Mutating a minibinder against a DUF1330 domain

The target was a DUF1330 domain-containing protein from Actinomycetota.

Target sequence: MLNLLRFAEGGRESYRRYSRAVAETFLPRHGGEVLYAGEGAAALVAEEGQEWDAVLLVRYPSREAFLGMVADPEYREVAEWRTVALTEAVLQPTRPWGRPAPAEGADRA

Starting binder sequence: SSGEFREITFEEFVLLSIPVLMQGKKPKPVKIRIRFKSGSEINIDGKLTKELANELLDIMNEAIKNGEEYEIWVKE

Co-folded model of the target and the binder:
Amino acid sequence: MLNLLRFAEGGRESYRRYSRAVAETFLPRHGGEVLYAGEGAAALVAEEGQEWDAVLLVRYPSREAFLGMVADPEYREVAEWRTVALTEAVLQPTRPWGRPAPAEGADRA
Amino acid sequence: SSGEFREITFEEFVLLSIPVLMQGKKPKPVKIRIRFKSGSEINIDGKLTKELANELLDIMNEAIKNGEEYEIWVKE
């Protein structure tokens, strides 16, 4: 799952609270893993409105695992921290491209 | 086809709820039917608000925990 984030005023703090809860509790519970997280820099090649404050790549074992997390009543208690943290966001499911070395190419998100 | 009731899975219902649950988007009009094997039925003809989505998720989570069979139907 690719996350493209634009923060609201003061939203970085709220997102940090949210992302800590997700990393410590909900990703382990639902089989997810953060593969990358980083602050966005100025876009080098982009159309208008295609610049983001942060980029995360989170792997879930399946679409159902992600949706199971969203439906988790305990997750829904912290989900508001994400909602108020962001002015705009993209949640983009992805599938890994095939690898020449199949024994190493199994990524999900 | 568009404009007809279609049966969806619980996971598809969760996906339908994401805009109001995670993005704070305004709810859109929808028709939802949830029928349980017991004969109980929930019919929604209106907006899927965040509050309603949470209530339906709690009901469905409980039904699933108890092994209760169900069908979910949606018309947008």

Every structure and binding effect described here is a computed prediction, and none was measured.

The first trial changed Asn61 to Leu in the binder's second helix, where the asparagine had hydrogen-bonded to the backbone of target Ala71. With Leu61 installed, the binder was predicted to be far superior, and it became the running best. The leucine gave up the hydrogen bond and rested against target Pro73. A proline ring offers a nonpolar surface, and covering it was probably worth more than a hydrogen bond that water could also supply.

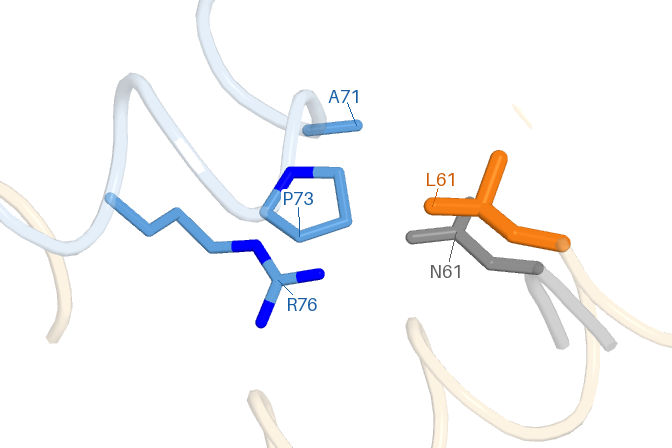
Asn61 to Leu near target Ala71, Pro73 and Arg76, with the old side chain gray, the new one orange and target residues blue. Dashes in these pictures mark polar contacts in a single prediction; only those that persist from model to model count as bonds in the text.

Trial 2 combined Leu15 to Lys, Asn54 to Val, Asp58 to Leu and Leu61 to Arg. Leu15, in the binder's first helix, had touched target Leu67, and Leu61 had covered Pro73. Asn54 had made a hydrogen bond, and Asp58 a salt bridge, to target Arg76. In this variant, predicted recognition of the target was far poorer. No reliable bound arrangement emerged. Putting charges at nonpolar contacts while removing the arginine's polar partners probably mismatched both kinds of surface.

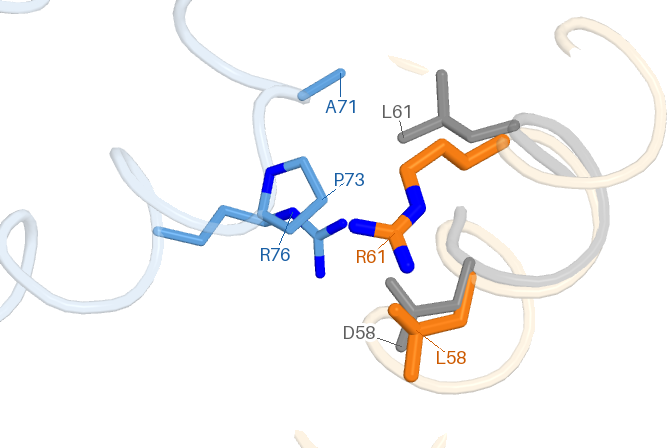
Leu61 to Arg and Asp58 to Leu, in an overlay of the two designs, with target Ala71, Pro73 and Arg76.

Trial 3 made Glu11 to Asp, Val14 to Ile, Met22 to Phe and Asn54 to Ser. On the target, Glu11 had lain against Glu64 and Leu67, Val14 against Leu67 and Val70, and Asn54 had bonded to Arg76. Met22 had touched Val70 and Arg82, with a backbone hydrogen bond to Thr83. The modelled interface was far worse than that of the running best. Ile14 and Phe22 gained contacts, but Asp11 put its negative charge near target Glu64, Ser54 hardly reached Arg76, and binder Phe10 left target Ala71. Repulsion and the lost hydrogen bond may both have contributed.

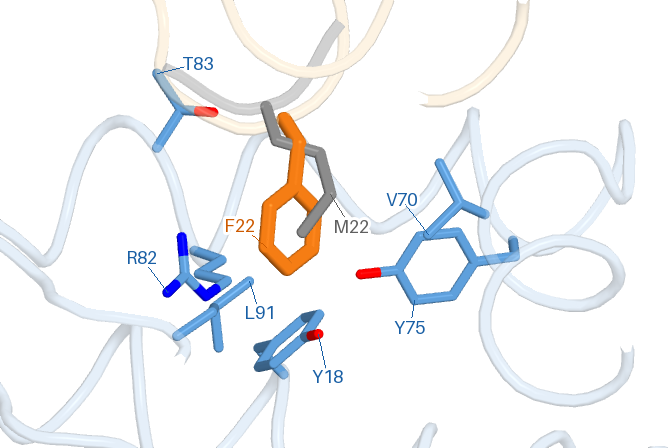
Met22 to Phe among target Tyr18, Val70, Tyr75, Arg82, Thr83 and Leu91.

Trial 4 brought Val14 to Glu, Leu15 to Pro, Leu57 to Phe and Asp58 to Asn. The first pair had shared target Leu67, with Val14 also touching Val70, while the second pair had engaged target Arg76. Together, these mutations lowered predicted affinity sharply. The binder shifted, with Glu14 and Glu11 pairing with target Arg63 and Phe57 settling on target Leu67, Val70 and Ala71. Pro15 had no lasting contact, and Asn58 only grazed the target. Proline tends to disrupt helices, and the new salt bridges apparently could not compensate for the original fit.

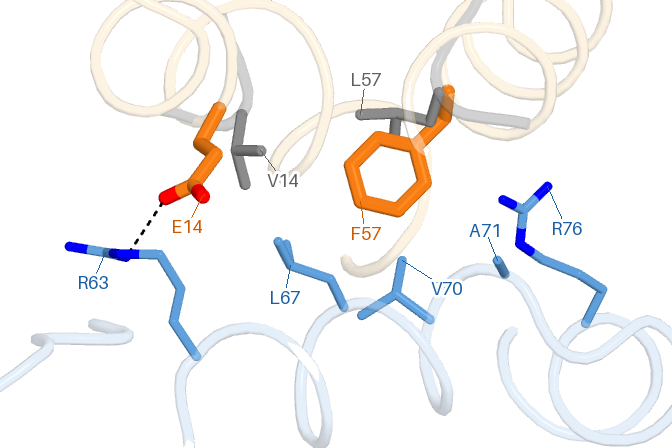
Val14 to Glu and Leu57 to Phe, in an overlay of the two designs, with target Arg63, Leu67, Val70, Ala71 and Arg76.

Trial 5 tried Glu55 to Lys, Leu61 to Asn, Ile64 to Lys and Tyr70 to Phe. Of these binder residues, only Leu61, on target Pro73, had held a steady contact. This variant was flagged as probably far looser than the running best. Asn61 returned to the backbone of target Ala71, and the other three stayed off the target. Reversing the first trial's gain was a likely cause, although the others could have affected the binder's fold.

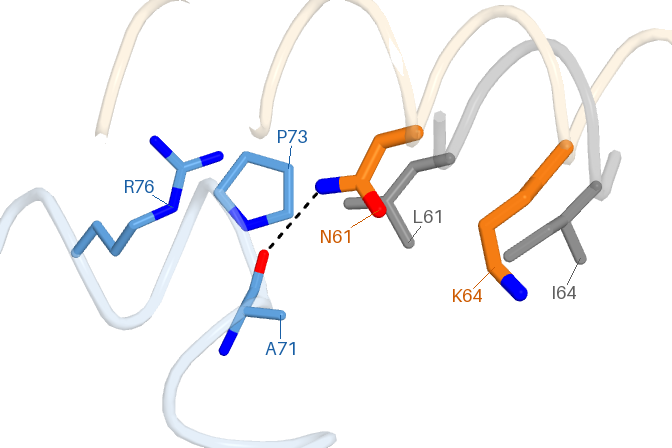
Leu61 to Asn and Ile64 to Lys, with target Ala71, Pro73 and Arg76.

Trial 6 changed Lys26 to Pro and Glu76 to Gln in the binder's loops, and Ser40 to Lys and Asp45 to Glu in its second strand. None had been in sustained contact with the target. The variant was expected to bind more strongly than the running best, and all four mutations were carried forward alongside Leu61. The new residues also stayed clear of the target, yet binder Ile18 now touched target Phe66, and Met22 added a contact with Leu91 and a backbone hydrogen bond to Arg82. Perhaps the first helix sat more favorably, but the effect was indirect and no one mutation could be credited.

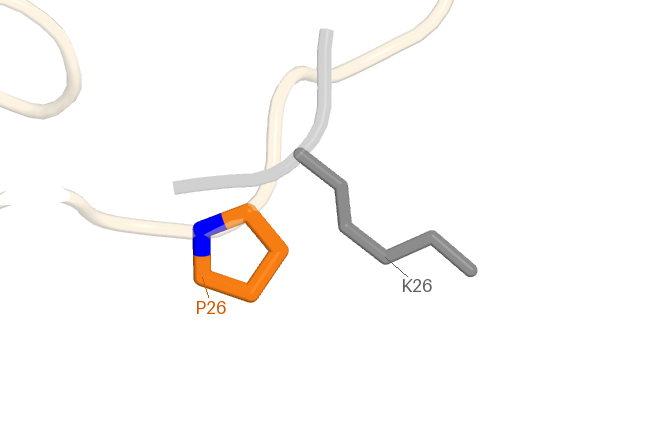
Lys26 to Pro, with no target residue close enough to be drawn.

Trial 7 changed Lys75 to Arg in the binder's third strand, a position without a stable target contact. With Arg75 installed, the binder was predicted to be roughly equivalent, and the running best stood. The arginine kept the charge and found no partner, so there was presumably little to gain or lose.

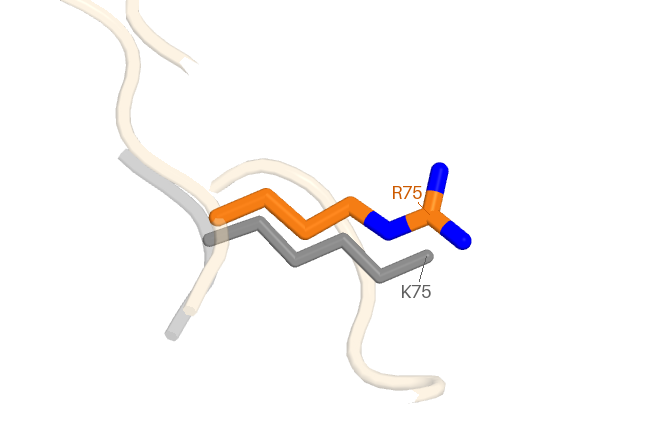
Lys75 to Arg, with no target residue within drawing range.

Trial 8 combined Glu11 to Pro, Ile18 to Leu, Met22 to Tyr and Asp58 to Asn. On the target, Glu11 had touched Glu64 and Leu67, Ile18 had touched Phe66 and Val70, and Asp58 had paired with Arg76. Met22 had lain among Val70, Arg82 and Leu91, its backbone bonded to Arg82 and Thr83. Computed recognition of the target was much poorer. Leu18 added target Leu67 and Tyr22 added Phe66 and Tyr75, but Pro11 lost Leu67 and the backbone bond to Thr83 disappeared. Asn58 offered Arg76 only a neutral hydrogen bond. The extra packing probably did not repay those losses and another proline in the helix.

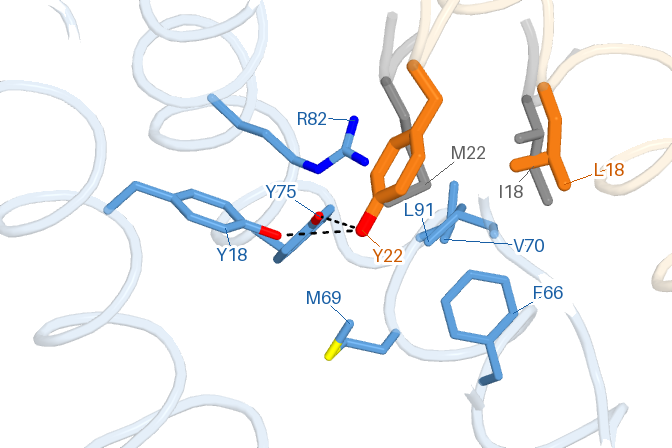
Met22 to Tyr and Ile18 to Leu, with target Tyr18, Phe66, Met69, Val70, Tyr75, Arg82 and Leu91.

Trial 9 made Val14 to Gln, Ile18 to Val, Gln23 to Asn and Leu57 to Phe. Val14 and Ile18 had covered target Phe66, Leu67 and Val70 between them, Gln23 had hydrogen-bonded to the backbone of target Ala89, and Leu57 had leaned on target Arg76. The predicted interface fell far below that of the running best. The binder could not be placed with confidence. A polar side chain at 14 and a smaller one at 18 plausibly left the target's nonpolar patch poorly covered.

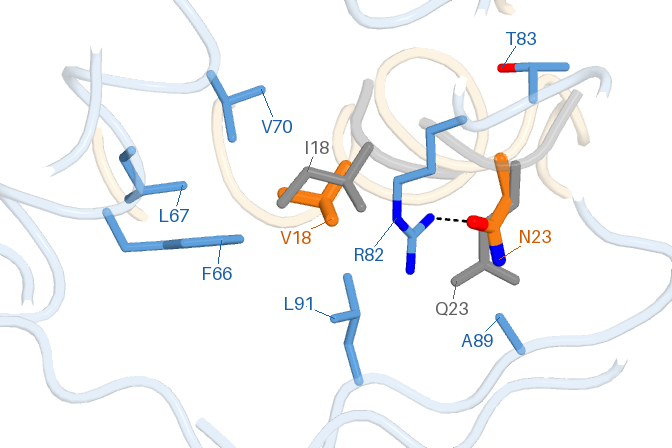
Ile18 to Val and Gln23 to Asn, with target Phe66, Leu67, Val70, Arg82, Thr83, Ala89 and Leu91.

Trial 10 took Glu55 to Lys alone, at a position in the binder's second helix that had made no lasting target contact. This left predicted affinity about unchanged, and it was not kept. Lys55 did not engage the target either, suggesting that this charge reversal had contributed little in trial 5.

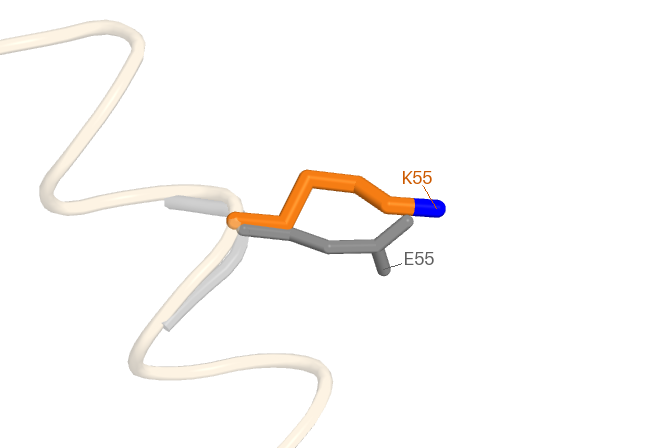
Glu55 to Lys, with no target residue near enough to show.

Trial 11 changed Ile44 to Val in the binder's second strand, where the isoleucine had stayed off the target. The model flagged it as probably indistinguishable from the running best, which remained in place. Valine made no contact either, and its similar branched shape likely suited the strand.

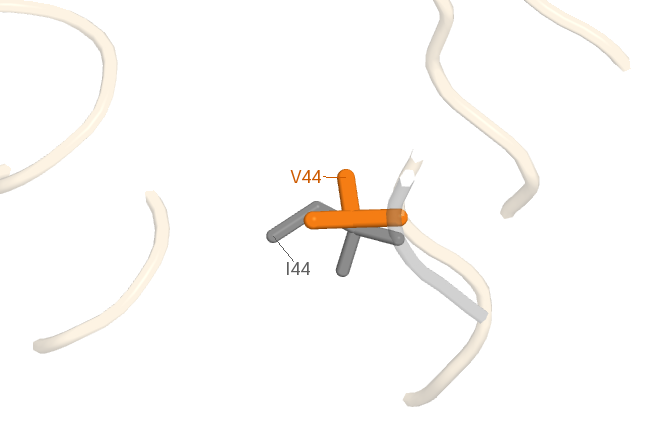
Ile44 to Val, with no target residue close enough to appear.

Trial 12 joined Glu11 to Ala, Leu21 to Phe, Leu57 to Lys and Leu61 to Met. Glu11 had touched target Glu64 and Leu67, while Leu21, in the first helix, had only brushed target Val70, Arg76, Ala79 and Thr83. Leu57 and Leu61 had rested on target Arg76 and Pro73, respectively. The variant was expected to bind much more weakly than the running best. It yielded no dependable complex. A lysine beside the positive Arg76 was one suspect, though the other mutations could also have mattered.

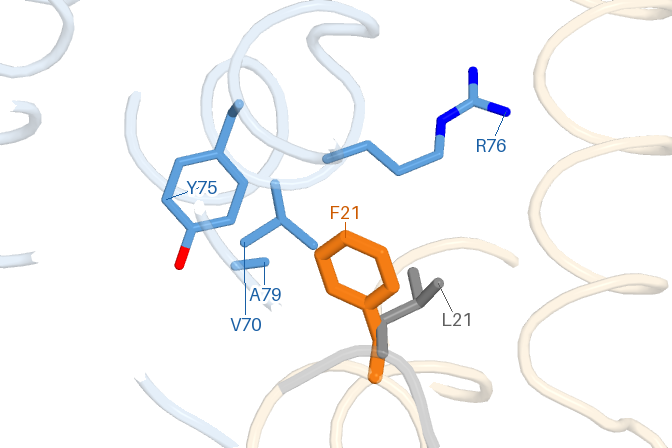
Leu21 to Phe, with target Val70, Tyr75, Arg76 and Ala79.

Trial 13 tested Met22 to Phe by itself. The methionine had nestled against target Val70, Arg82 and Leu91, with backbone hydrogen bonds to Arg82 and Thr83. With Phe22 installed, the binder was predicted to be far inferior. The ring kept the packing and added target Tyr75, but both backbone bonds vanished, as did the bond from binder Gln23 to target Ala89. A rigid ring probably fitted this site less well than flexible methionine. That could also apply to trials 3 and 8, although some backbone bonding survived there, so the ring did not always disturb the site in the same way.

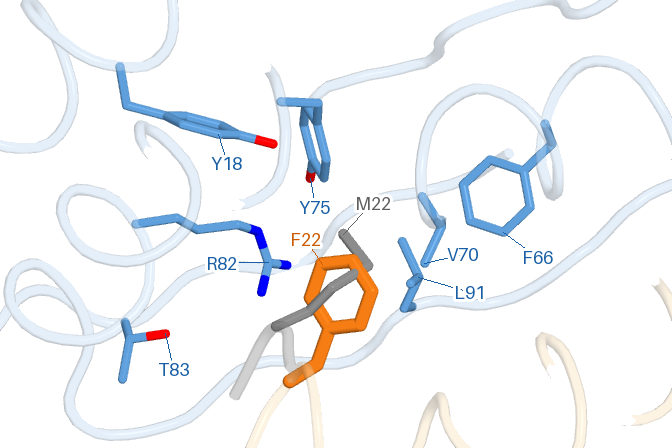
Met22 to Phe, with target Tyr18, Phe66, Val70, Tyr75, Arg82, Thr83 and Leu91.

Trial 14 made Phe10 to Tyr, Glu11 to Gln, Leu21 to Phe and Asp58 to His. On the target, Phe10 had touched Ala71, Glu11 had touched Glu64 and Leu67, Leu21 had made only glancing contacts, and Asp58 had paired with Arg76. Modelled recognition of the target was far poorer. Tyr10 and Gln11 preserved their contacts and Phe21 leaned on Arg76, but His58 lost hold of the target. Binder Met22 gained target Phe66 while losing its bond to Thr83. The missing salt bridge was a plausible contributor.

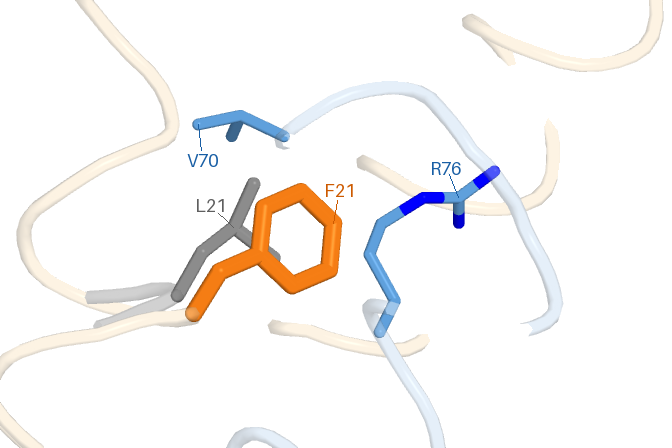
Leu21 to Phe beside target Val70 and Arg76.

Trial 15 combined Ile18 to Lys, Leu21 to Phe, Asp58 to Glu and Leu61 to Phe. Ile18 had covered target Phe66 and Val70, Leu21 had skimmed the surface, Asp58 had paired with target Arg76, and Leu61 had sat on Pro73. The computed interface was much worse than that of the running best. No trustworthy binding geometry was found. Glu58 kept the negative charge, but a lysine on the nonpolar patch and two bulkier rings may have prevented a close fit.

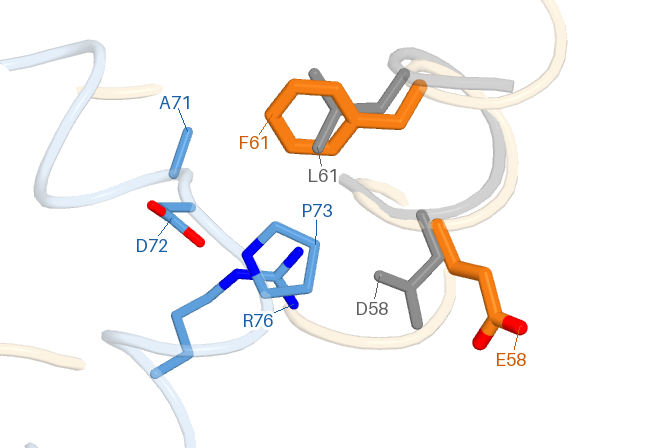
Leu61 to Phe and Asp58 to Glu, in an overlay of the two designs, with target Ala71, Asp72, Pro73 and Arg76.

Trial 16 changed Phe5 to Met in a binder loop, where the ring had no persistent target contact. Predicted affinity stayed essentially the same, and the running best was retained. Met5 also remained off the interface, which likely explained the indifference.

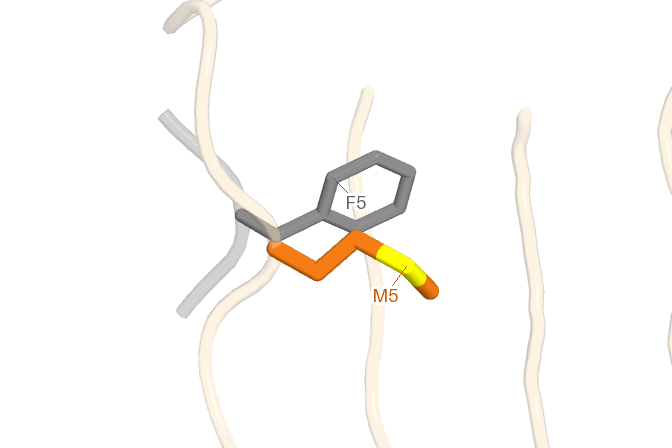
Phe5 to Met, with no target residue in drawing range.

Trial 17 made Ile18 to Val, Gln23 to Val, Gly24 to Gln and Leu61 to Ser. On the target, Ile18 had touched Phe66 and Val70, Gln23 had bonded to Ala89, the loop residue Gly24 had grazed Thr83, and Leu61 had covered Pro73. This variant was flagged as probably far looser than the running best. Gln24 packed against Thr83 and bonded to its backbone, but both valines made only faint contact and Ser61 had no steady partner. Binder Met22 again gained target Phe66 and lost its bond to Thr83. The shorter side chains seemingly gave up more than Gln24 supplied.

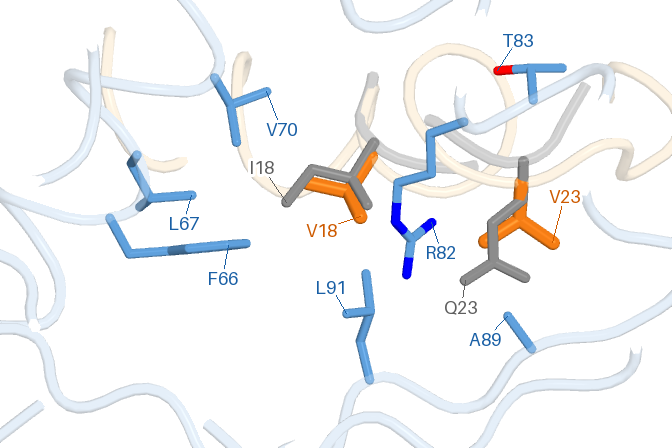
Ile18 to Val and Gln23 to Val, with target Phe66, Leu67, Val70, Arg82, Thr83, Ala89 and Leu91.

The best design overall came from trial 6 and carried Asn61 to Leu, Lys26 to Pro, Ser40 to Lys, Asp45 to Glu and Glu76 to Gln. It was predicted to bind far better than the starting design, through a confidently modelled interface.

Final binder sequence: SSGEFREITFEEFVLLSIPVLMQGKPPKPVKIRIRFKSGKEINIEGKLTKELANELLDIMLEAIKNGEEYEIWVKQ

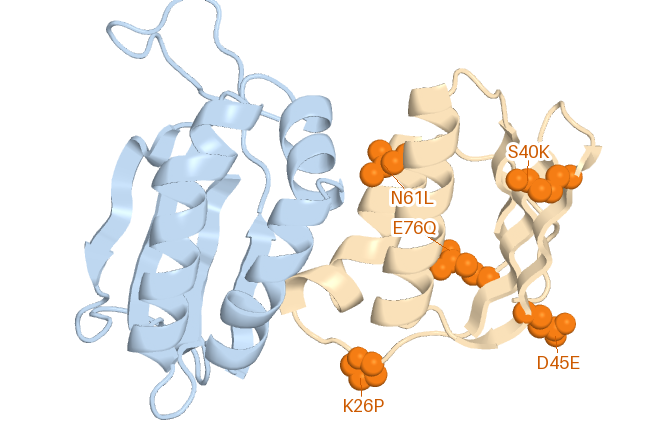
The whole final complex, with the target pale blue, the binder pale orange and the side chains that differ from the start as orange spheres.

The predictions favored a binder that met this target with two helices. On the first, nonpolar Phe10, Val14, Leu15 and Ile18 covered target Phe66, Leu67, Val70 and Ala71, with Glu11 alongside. Flexible Met22 fitted against target Val70, Arg82 and Leu91 while its backbone bonded to Arg82 and Thr83, and Gln23 reached the backbone of target Ala89. On the second helix, Leu61 covered target Pro73 and Lys50 paired with target Glu80. Target Arg76 was held by a hydrogen bond from Asn54, nonpolar packing from Leu57 and the negative charge of Asp58.

The firmest predicted preferences, each isolated by a single mutation, were leucine over asparagine at binder position 61 and methionine over phenylalanine at 22. More tentatively, since these changes came in groups, the predictions disfavored charged or smaller side chains on the nonpolar patch, prolines within the first helix, phenylalanine at 21, and stripping target Arg76 of its partners. Single changes away from the interface made little predicted difference, although one combination helped, and added contacts were no guarantee of better predicted binding.